# Fitting a helical minibinder to a DUF1320 protein

A surface that mixes greasy side chains with charged ones poses two problems for a binder. The greasy parts need covering with shapes that fit, while any polar group that loses its water needs a new partner. The site considered here, on a DUF1320 domain-containing protein from Chloroflexota, is such a surface, built from helices and loops. Its partner was a 72-residue minibinder.

Target sequence: MAILSVADFDSIRKAIDLDLAANDLPDTVIGLDVFLGSAEREVIARYPDAESETGDDLQRIKAAAIYLTAARIAPTVVRKTSINIQTRDSSYSKPAFDGQKRAAELRSLADTELNEVIQPSATAPTRPTMFAVASGTRGR

Starting binder: SEIAKAIEAMILREYPDDAEFILFNVMWFLDNNSDYSEAGIEEFVSGFSEDEAEELRDALRKAVAIIEELNQ

Computed backbone of the complex, before any changes:
């Protein structure tokens, strides 16, 4: 695991938004290369320095990896193995869980986290163009 | 592990259109059961549609064969 650890797997379960317990979505399933491995490779492909970050940027990178892992799993999780969840849902006659829609939402959340690391809006200098202008000799 | 990687590779190769669904359920079954009898497989797949159950049954038998081969 390049970015996440087993300690993050409950966050992946929660991100799917189906009240999943470990026996609904085991660590061994989350840790599959098609899910966790692919999600981490996607983060690193978009931000090559991901493994060397610290602080708030690291937390955003972890959040992005969590969301992308959950996005890969969500379309497949609502099958036979979620009988108890289906029973609760049928009692309220609410719309069925849409794994493809949840995956799209999770990818959007991951994009937001990664964009804040790549192009931080909250830490932008007061005058970013002023720094470029102050070093304008490189544009001679 | 070697066994998990072999199963994942087999499923990606043999079920390319449905690999994530098949892999999720195969690995779930293997993690949640202590033996891999035909009766246990049949009980597990009985909760899926007829077409899904047929595909999962086929994949589970192949995964069990990999486990048995690599555990020799």
């Amino acid at each position: 695991m390049a970015i996440l650890s087993v300690a993050d797997f409950d966050s992946i379960r929660k991100a799917i938004d189906l009240d999943l317990a470990a026996n609904d979505l085991p660590d061994t399933v989350i840790g599959l290369d098609v899910f966790l491995g692919s999600a981490e490779r996607e983060v690193i492909a978009r931000y090559p320095d991901a493994e060397s970050e610290t602080g708030d940027d690291l937390q955003r990178i972890k959040a992005a990896a969590i969301y992308l892992t959950a996005a890969r799993i969500a379309p497949t999780v609502v099958r036979k193995t979620s009988i108890n969840i289906q029973t609760r849902d049928s009692s309220y006659s609410k719309p069925a869980f849409d794994g493809q829609k949840r995956a799209a939402e999770l990818r959007s959340l991951a994009d937001t986290e990664l964009n804040e690391v790549i192009q931080p809006s909250a830490t932008a200098p007061t005058r970013p163009t002023m720094f470029a202008v102050a070093s304008g000799t490189r544009g001679r | 592990s070697e066994i998990a990687k072999a199963i994942e590779a087999m499923i990606l190769r043999e079920y390319p259109d449905d690999a994530e669904f098949i892999l999720f359920n195969v690995m779930w079954f293997l993690d949640n059961n202590s033996d891999y009898s035909e009766a246990g497989i049949e009980e597990f797949v009985s909760g899926f549609s007829e077409d899904e159950a047929e595909e999962l049954r086929d994949a589970l038998r192949k995964a069990v064969a990999i486990i048995e081969e690599l555990n020799q």

Every structure and every effect on binding described here was computed, and none was measured.

In the starting model, the binder's helix 2 supplied most of the interface. Its E20 lay against target V34 and F35, L23 against L32 and V34, and M27 against L32. Binder F21 rested on target R79, and F24 on L25, V29, T76 and V77. Further along, W28 and D31 both met target P26, with W28 hydrogen bonding to the backbone of N23 and D31 to T28. From helix 1, binder E8 hydrogen bonded to the backbone of target D33 and V34, close to D33's own negative charge. From helix 4, E52 formed a salt bridge with target R79.

Each variant was made from the running best, initially the starting design, and compared with it. Edits always refer to binder residues.

## 1. N32T+F44E

N32T+F44E was predicted to be damaging. Binder N32, in helix 2, had only grazed target N23 and P26, and F44, in helix 3, had grazed K80. The variant could not be placed on the target with confidence, which such light contacts do not explain. Either edit might have unsettled the binder's own helices, and neither was kept.

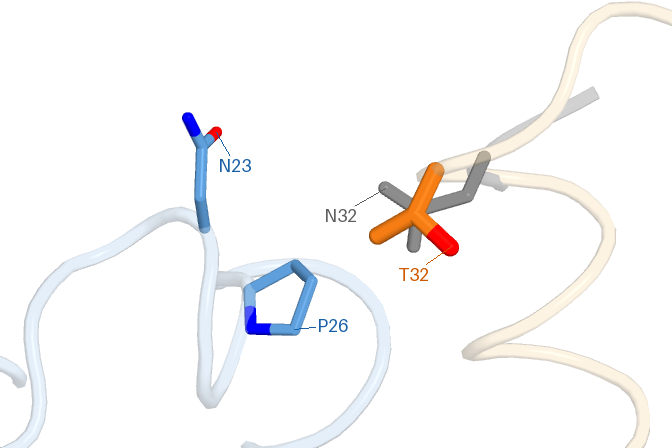
N32T near target N23 and P26, with the old side chain in gray, the new one in orange and target residues in blue. Dashes in these pictures mark polar contacts in a single prediction; the text follows the consensus of the predictions, so the two can differ.

## 2. L23F+F48W

With L23F+F48W, the modelled interface deteriorated sharply. Binder L23 had sat against target L32 and V34, while F48, in a loop, had no regular partner on the target. No reliable pose remained. Both edits added bulk, and crowding at position 23 was one possible cause, though the pair could not be separated.

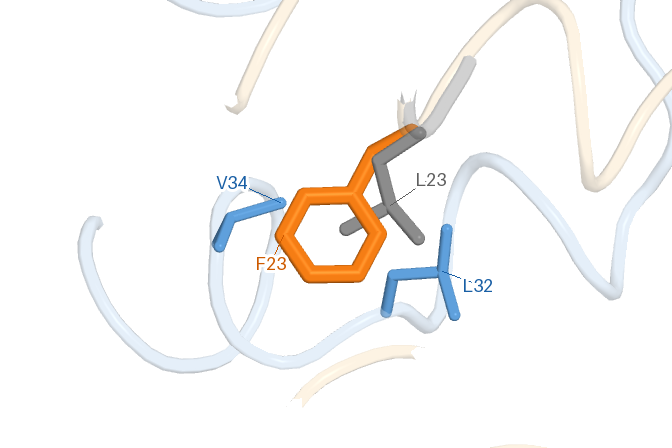
L23F beside target L32 and V34.

## 3. F24G

F24G was expected to be a much weaker binder. The ring of binder F24, in helix 2, had nestled among target L25, V29, T76 and V77, bridging stretches far apart in sequence. With glycine there, the binding pose became uncertain. This single edit showed that the position mattered, probably because the ring buried nonpolar surface, although glycine also tends to destabilize helices.

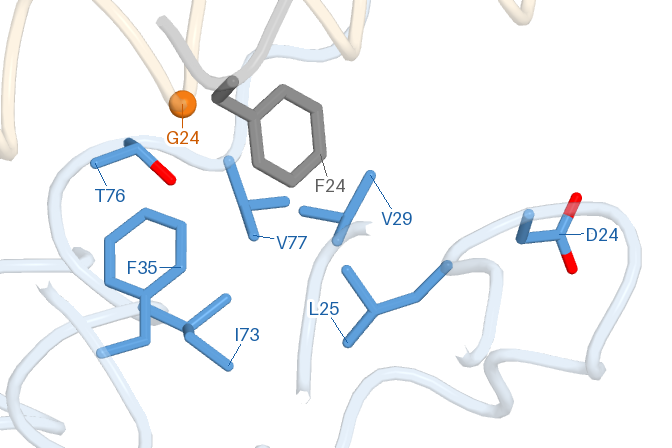
F24G among target residues including L25, V29, T76 and V77.

## 4. D31K+G47W

D31K+G47W was predicted to be severely damaging. Binder D31 had leaned on target P26 and hydrogen bonded to T28, whereas G47, in helix 3, had no lasting contact. The variant found no dependable placement. Lysine cannot accept a hydrogen bond as aspartate does, and tryptophan needs far more room than glycine, so either edit could have been responsible.

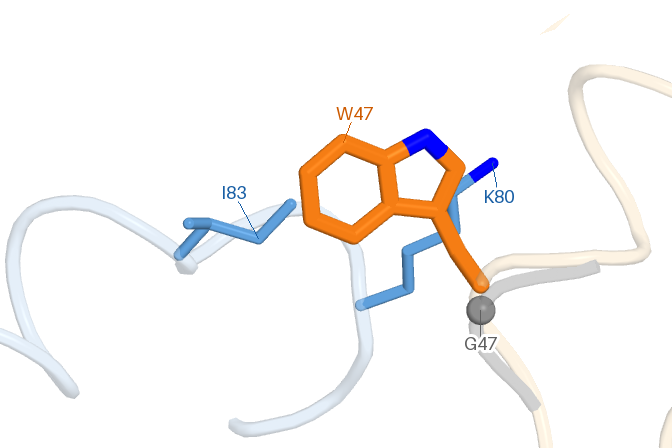
G47W near target K80 and I83, with the variant superimposed on the earlier design's pose.

## 5. M27I+A53G

The modelled interface improved with M27I+A53G. In the binder's helix 2, M27 had reached only target L32, but I27 met T28 and V29 as well. A branched, less flexible side chain may have fitted this largely nonpolar patch more snugly. Position 53, in helix 4, stayed off the target before and after. The contacts pointed to I27, though neither edit was tested alone. Both were carried forward in the new running best.

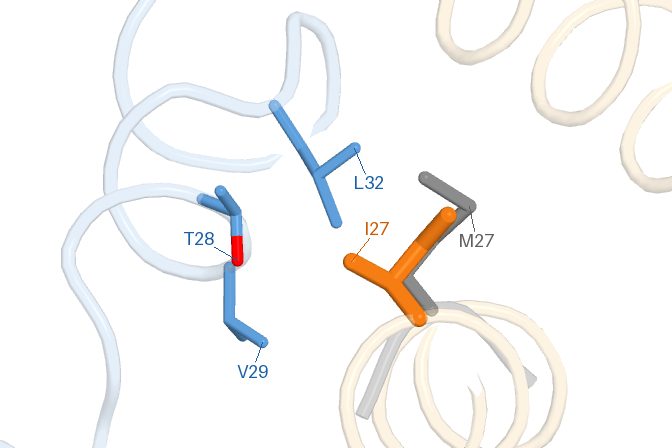
M27I beside target T28, V29 and L32.

## 6. E20P+L23A

E20P+L23A was expected to be a much stronger binder. Early in the binder's helix 2, P20 kept the contacts that E20 had made with target V34 and F35, now offering a nonpolar ring in place of a charged side chain. A23 only brushed target L32 and V34, where leucine had pressed against them.

The gain therefore brought no new partners for either residue. Proline may have suited the greasy surface better, or alanine may have let the helix settle more comfortably. Their shares were unknown, and both passed into the running best.

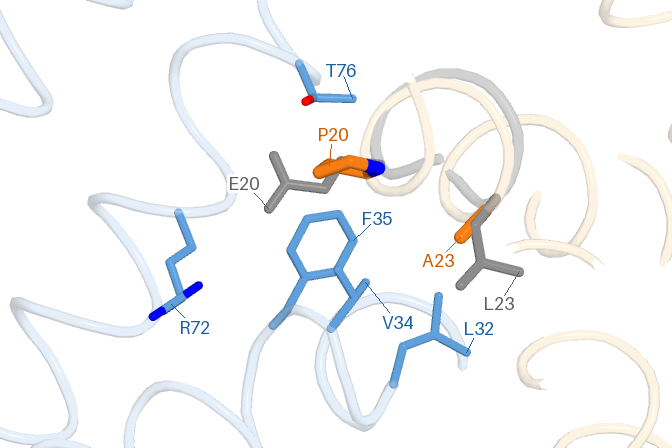
E20P and L23A with target L32, V34, F35, R72 and T76.

## 7. E2R

E2R was predicted to be tolerated, with essentially no change. Position 2, at the start of the binder's helix 1, had no steady contact with the target as either glutamate or arginine, which probably explained why reversing its charge mattered so little. The edit was not adopted.

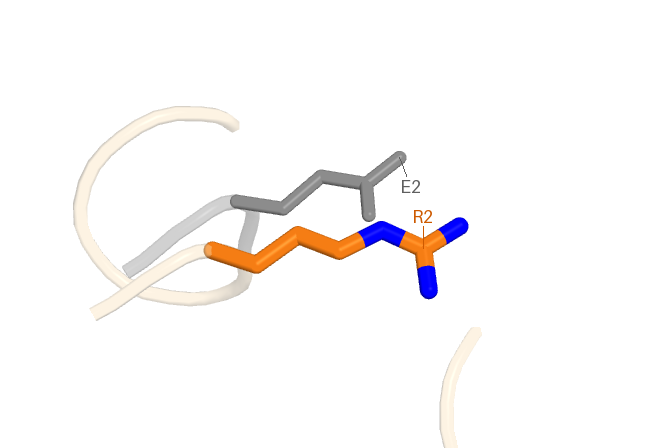
E2R, with no target residue close enough to be drawn.

## 8. E8Y+N25S

E8Y+N25S made the modelled interface deteriorate greatly. In the running best, binder E8 lay against target L32 and D33 and hydrogen bonded to the backbone of D33 and V34. Binder N25, in helix 2, merely skimmed target K80. The variant had no trustworthy pose. Tyrosine could hardly reproduce a carboxylate's hydrogen bonds, making E8Y the likelier cause, but N25S was not excluded.

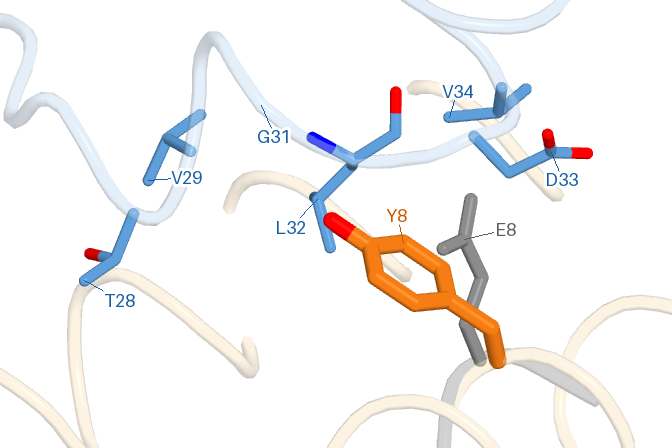
E8Y near target L32, D33 and V34, with the variant overlaid on the earlier design's pose.

## 9. F21L+A23H

F21L+A23H was expected to bind far more weakly. Binder F21 had rested on target R79, and A23 had lightly touched L32 and V34. The variant could not be positioned reliably. An aromatic face can pair favorably with arginine in a way that leucine cannot. Histidine also put a ring at position 23, as phenylalanine had in variant 2, which fitted the idea of limited room there without proving it.

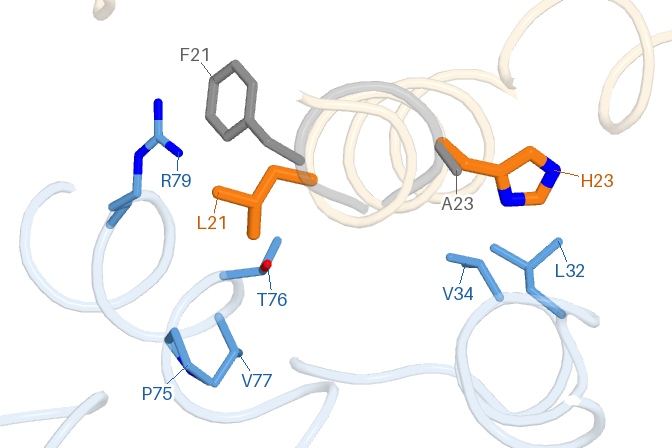
F21L and A23H near target L32, V34, T76 and R79, shown on the earlier design's pose.

## 10. E8K+E52S

E8K+E52S was predicted to be highly damaging. The edits removed the binder carboxylate that bonded to the backbone of target D33 and V34, along with the one that formed a salt bridge to target R79. Lysine might have seemed a natural partner for D33, yet no convincing pose emerged. With both polar links changed together, the cost of each remained unknown.

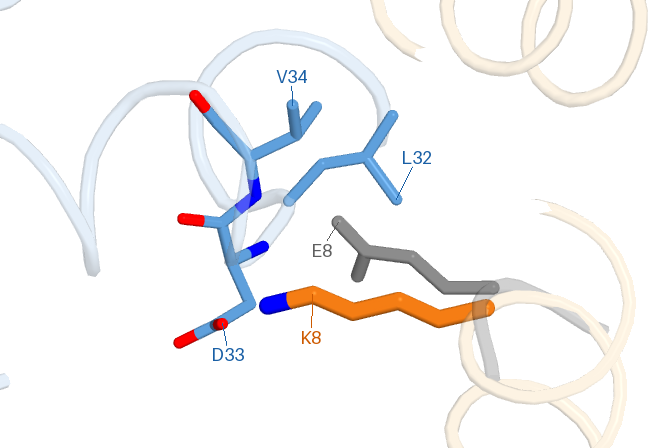
E8K near target L32, D33 and V34, with the variant superimposed on the earlier design's pose.

## 11. F21M+F24L

The modelled interface deteriorated with F21M+F24L. Binder F21 had lain on target R79, whereas M21 only grazed T76. Binder F24 had covered target L25, V29, F35, T76, V77 and K80, and L24 retained just V29, F35 and T76. Elsewhere, binder D31 no longer nestled against target T28, and F48 lost a contact with K80.

Both replacements were hydrophobic, so greasiness alone seemed insufficient. The breadth of one or both aromatic rings probably mattered. The running best kept its phenylalanines.

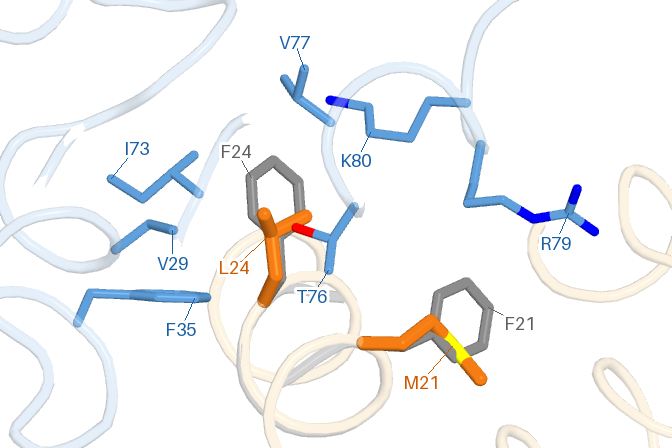
F21M and F24L among target residues including V29, F35, T76, R79 and K80.

## 12. E42D

E42D left the modelled interface about as good as before. Position 42, in the binder's helix 3, made no regular target contact with either acid. Binder F24 picked up a contact with target I73, but this distant shift brought no clear benefit, and the edit was not retained.

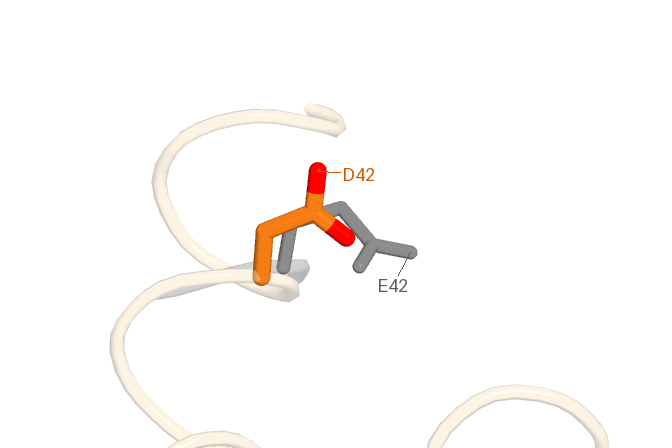
E42D, with no target residue near enough to be shown.

## 13. K5R

K5R was predicted to be tolerated, neither helping nor harming appreciably. The swap preserved a positive charge in the binder's helix 1, and neither side chain engaged the target. Binder F24 again gained target I73. Its appearance after unrelated edits suggested small variation between models more than a specific effect. The running best stayed as it was.

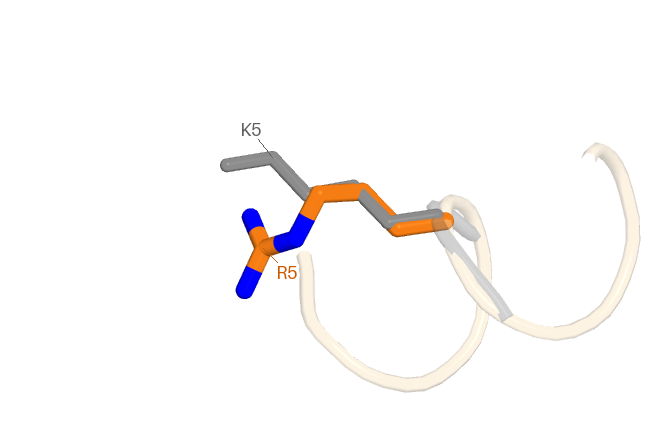
K5R, with no target residue in drawing range.

## 14. E8D+L12K

E8D+L12K was expected to be a far weaker binder. Binder D8 stayed near the like charge of target D33 but lost glutamate's backbone hydrogen bonds and its contacts with L32 and D33. Also in helix 1, L12 had been clear of the target, while K12 formed a salt bridge with D33 and approached the positive target R41.

The new salt bridge did not rescue the pair. Aspartate, one methylene shorter than glutamate, may have been unable to reach the backbone, though repulsion at K12 could also have contributed.

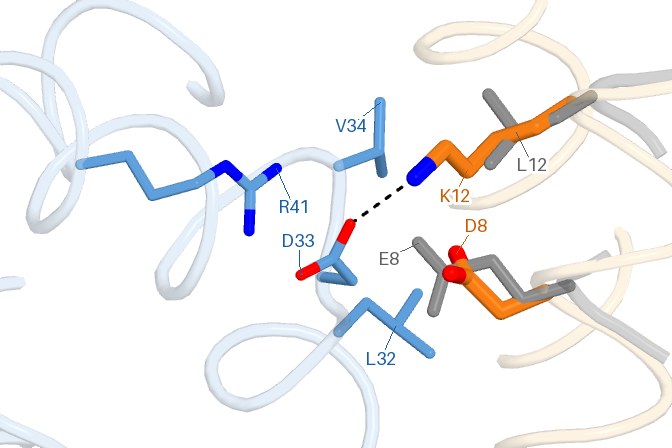
E8D and L12K with target L32, D33, V34 and R41.

## 15. E8M+F24L

With E8M+F24L, the modelled interface deteriorated severely, and the pose became unreliable. Methionine has roughly glutamate's reach but lacks the carboxylate that had bonded to the backbone of target D33 and V34. Leucine again replaced the binder ring lying among target L25, V29, F35, T76, V77 and K80. Variant 11 had kept a pose with F24L, hinting that E8M added harm, although the accompanying edits differed.

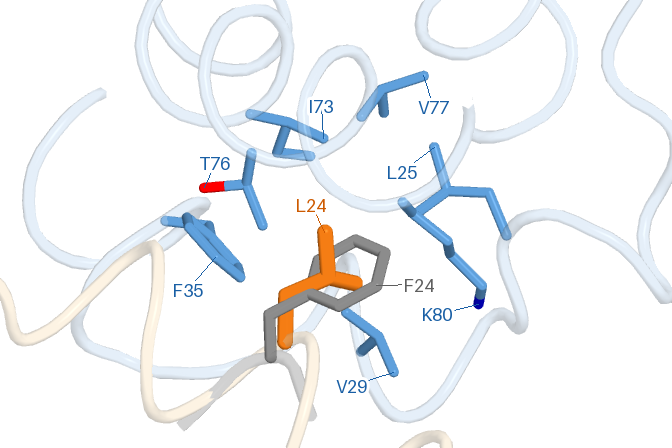
F24L among target L25, V29, F35, I73, T76, V77 and K80.

## 16. E8R+F21Q

E8R+F21Q was predicted to be very damaging. Arginine reversed the binder's charge beside target D33 and V34, and glutamine removed the aromatic face that had rested on target R79. No well-defined placement was found, and this variant could not show whether one edit or both were at fault.

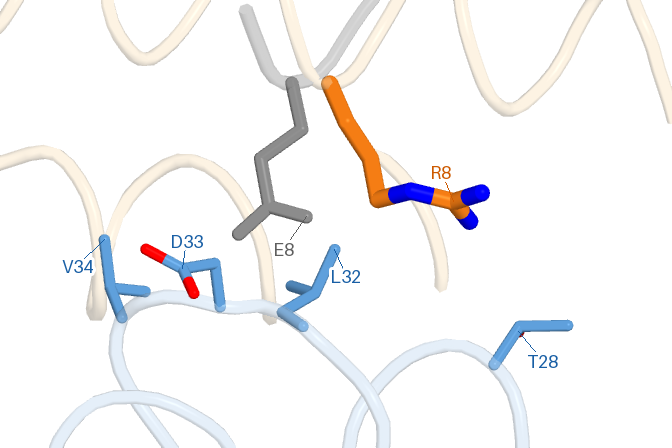
E8R near target T28, L32, D33 and V34.

## 17. E8R

E8R alone was expected to give a much weaker binder, again without a dependable pose. Changing binder E8 was thus sufficient, leaving the effect of F21Q unresolved. Arginine removed the apparent repulsion with target D33, but its side chain donates hydrogen bonds, whereas glutamate had presumably accepted them from the backbone NH groups of D33 and V34. Those bonds seemed to outweigh the nearby like charge.

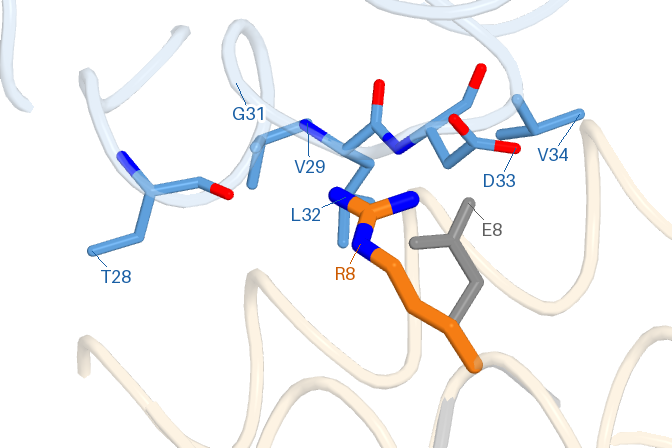
E8R near target L32, D33 and V34, with the variant overlaid on the earlier design's pose.

## 18. A4V

A4V was predicted to be advantageous. Binder A4, in helix 1, had made no steady contact, while the larger valine just reached target L32. It probably extended the nonpolar cover over a leucine already met by binder E8 and I27, though so light a touch may not explain the whole gain. Binder F48 lost its contact with target K80. This variant became the running best.

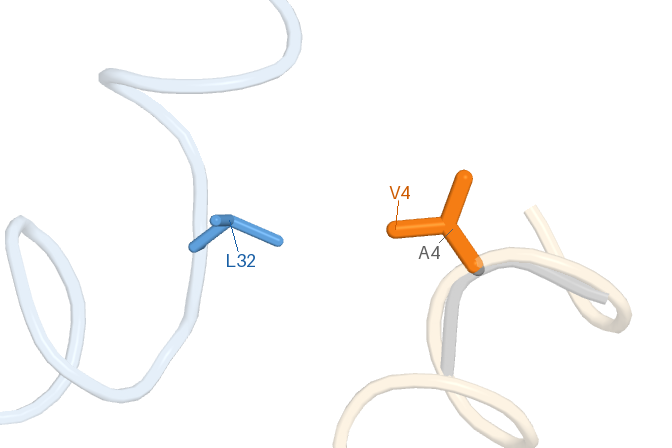
A4V beside target L32.

## 19. E8P

The modelled interface deteriorated drastically with E8P. The binder gave up the side chain that had lain against target L32 and D33 and bonded to the backbone of D33 and V34, and its placement became uncertain. Proline may also have distorted helix 1, but the lost hydrogen bonds offered an explanation common to all the replacements at this position. The edit was discarded.

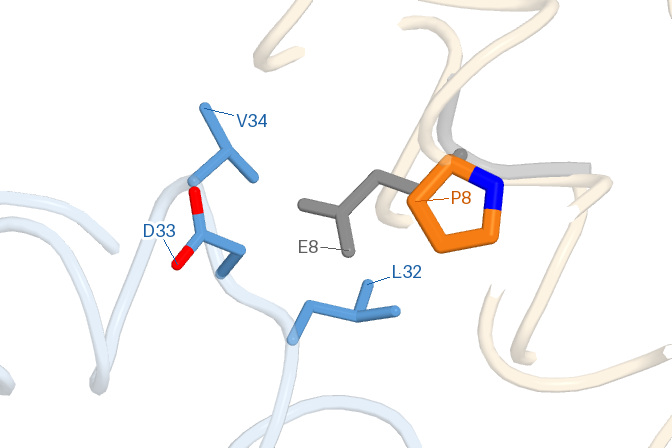
E8P near target L32, D33 and V34, shown on the earlier design's pose.

## What the predictions favor

The best design overall was variant 18, carrying A4V+E20P+L23A+M27I+A53G. It had a confidently modelled interface and was predicted to be a much stronger binder than the starting design.

Final binder: SEIVKAIEAMILREYPDDAPFIAFNVIWFLDNNSDYSEAGIEEFVSGFSEDEGEELRDALRKAVAIIEELNQ

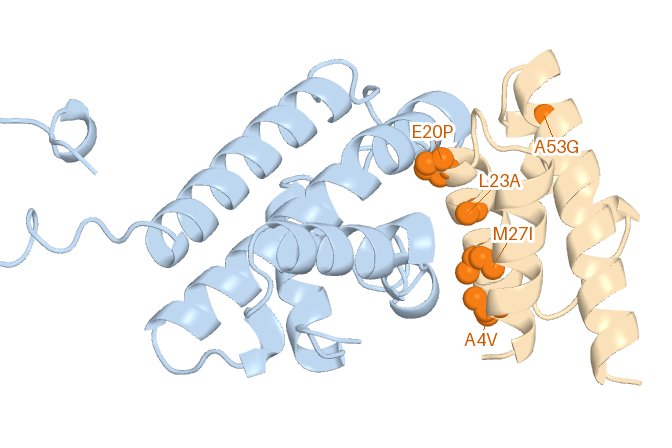
The whole final complex, with the target in pale blue, the binder in pale orange and side chains that differ from the start as orange spheres.

The predictions favored two anchors on the binder, each supported by single edits. One was glutamate at position 8, hydrogen bonded to the backbone of target D33 and V34 despite the neighboring negative charge. The other was phenylalanine at position 24, which in the final model lay among target L25, V29, F35, I73, T76, V77 and K80.

Around these, the models favored compact nonpolar side chains on the binder: V4 at the edge of target L32, P20 on V34 and F35, a small A23 beside L32 and V34, and I27 on T28, V29 and L32. Only V4 was tested on its own.

The final model also kept binder F21 and E52 on target R79, and D31 hydrogen bonded to target T28. These appeared worth preserving, although each was changed only in paired edits. Binder W28, never varied, bonded to the backbone of target N23 and D24 and lay against P26 and K80, while binder F48 met target I83.

Changes at binder positions 2, 5 and 42, away from the target, made little computed difference. The predictions argued most firmly against replacing E8, even with a positive residue facing target D33, or stripping the ring from F24. More tentatively, they argued against giving up the aromatic side chain at position 21 or putting a bulky ring at position 23.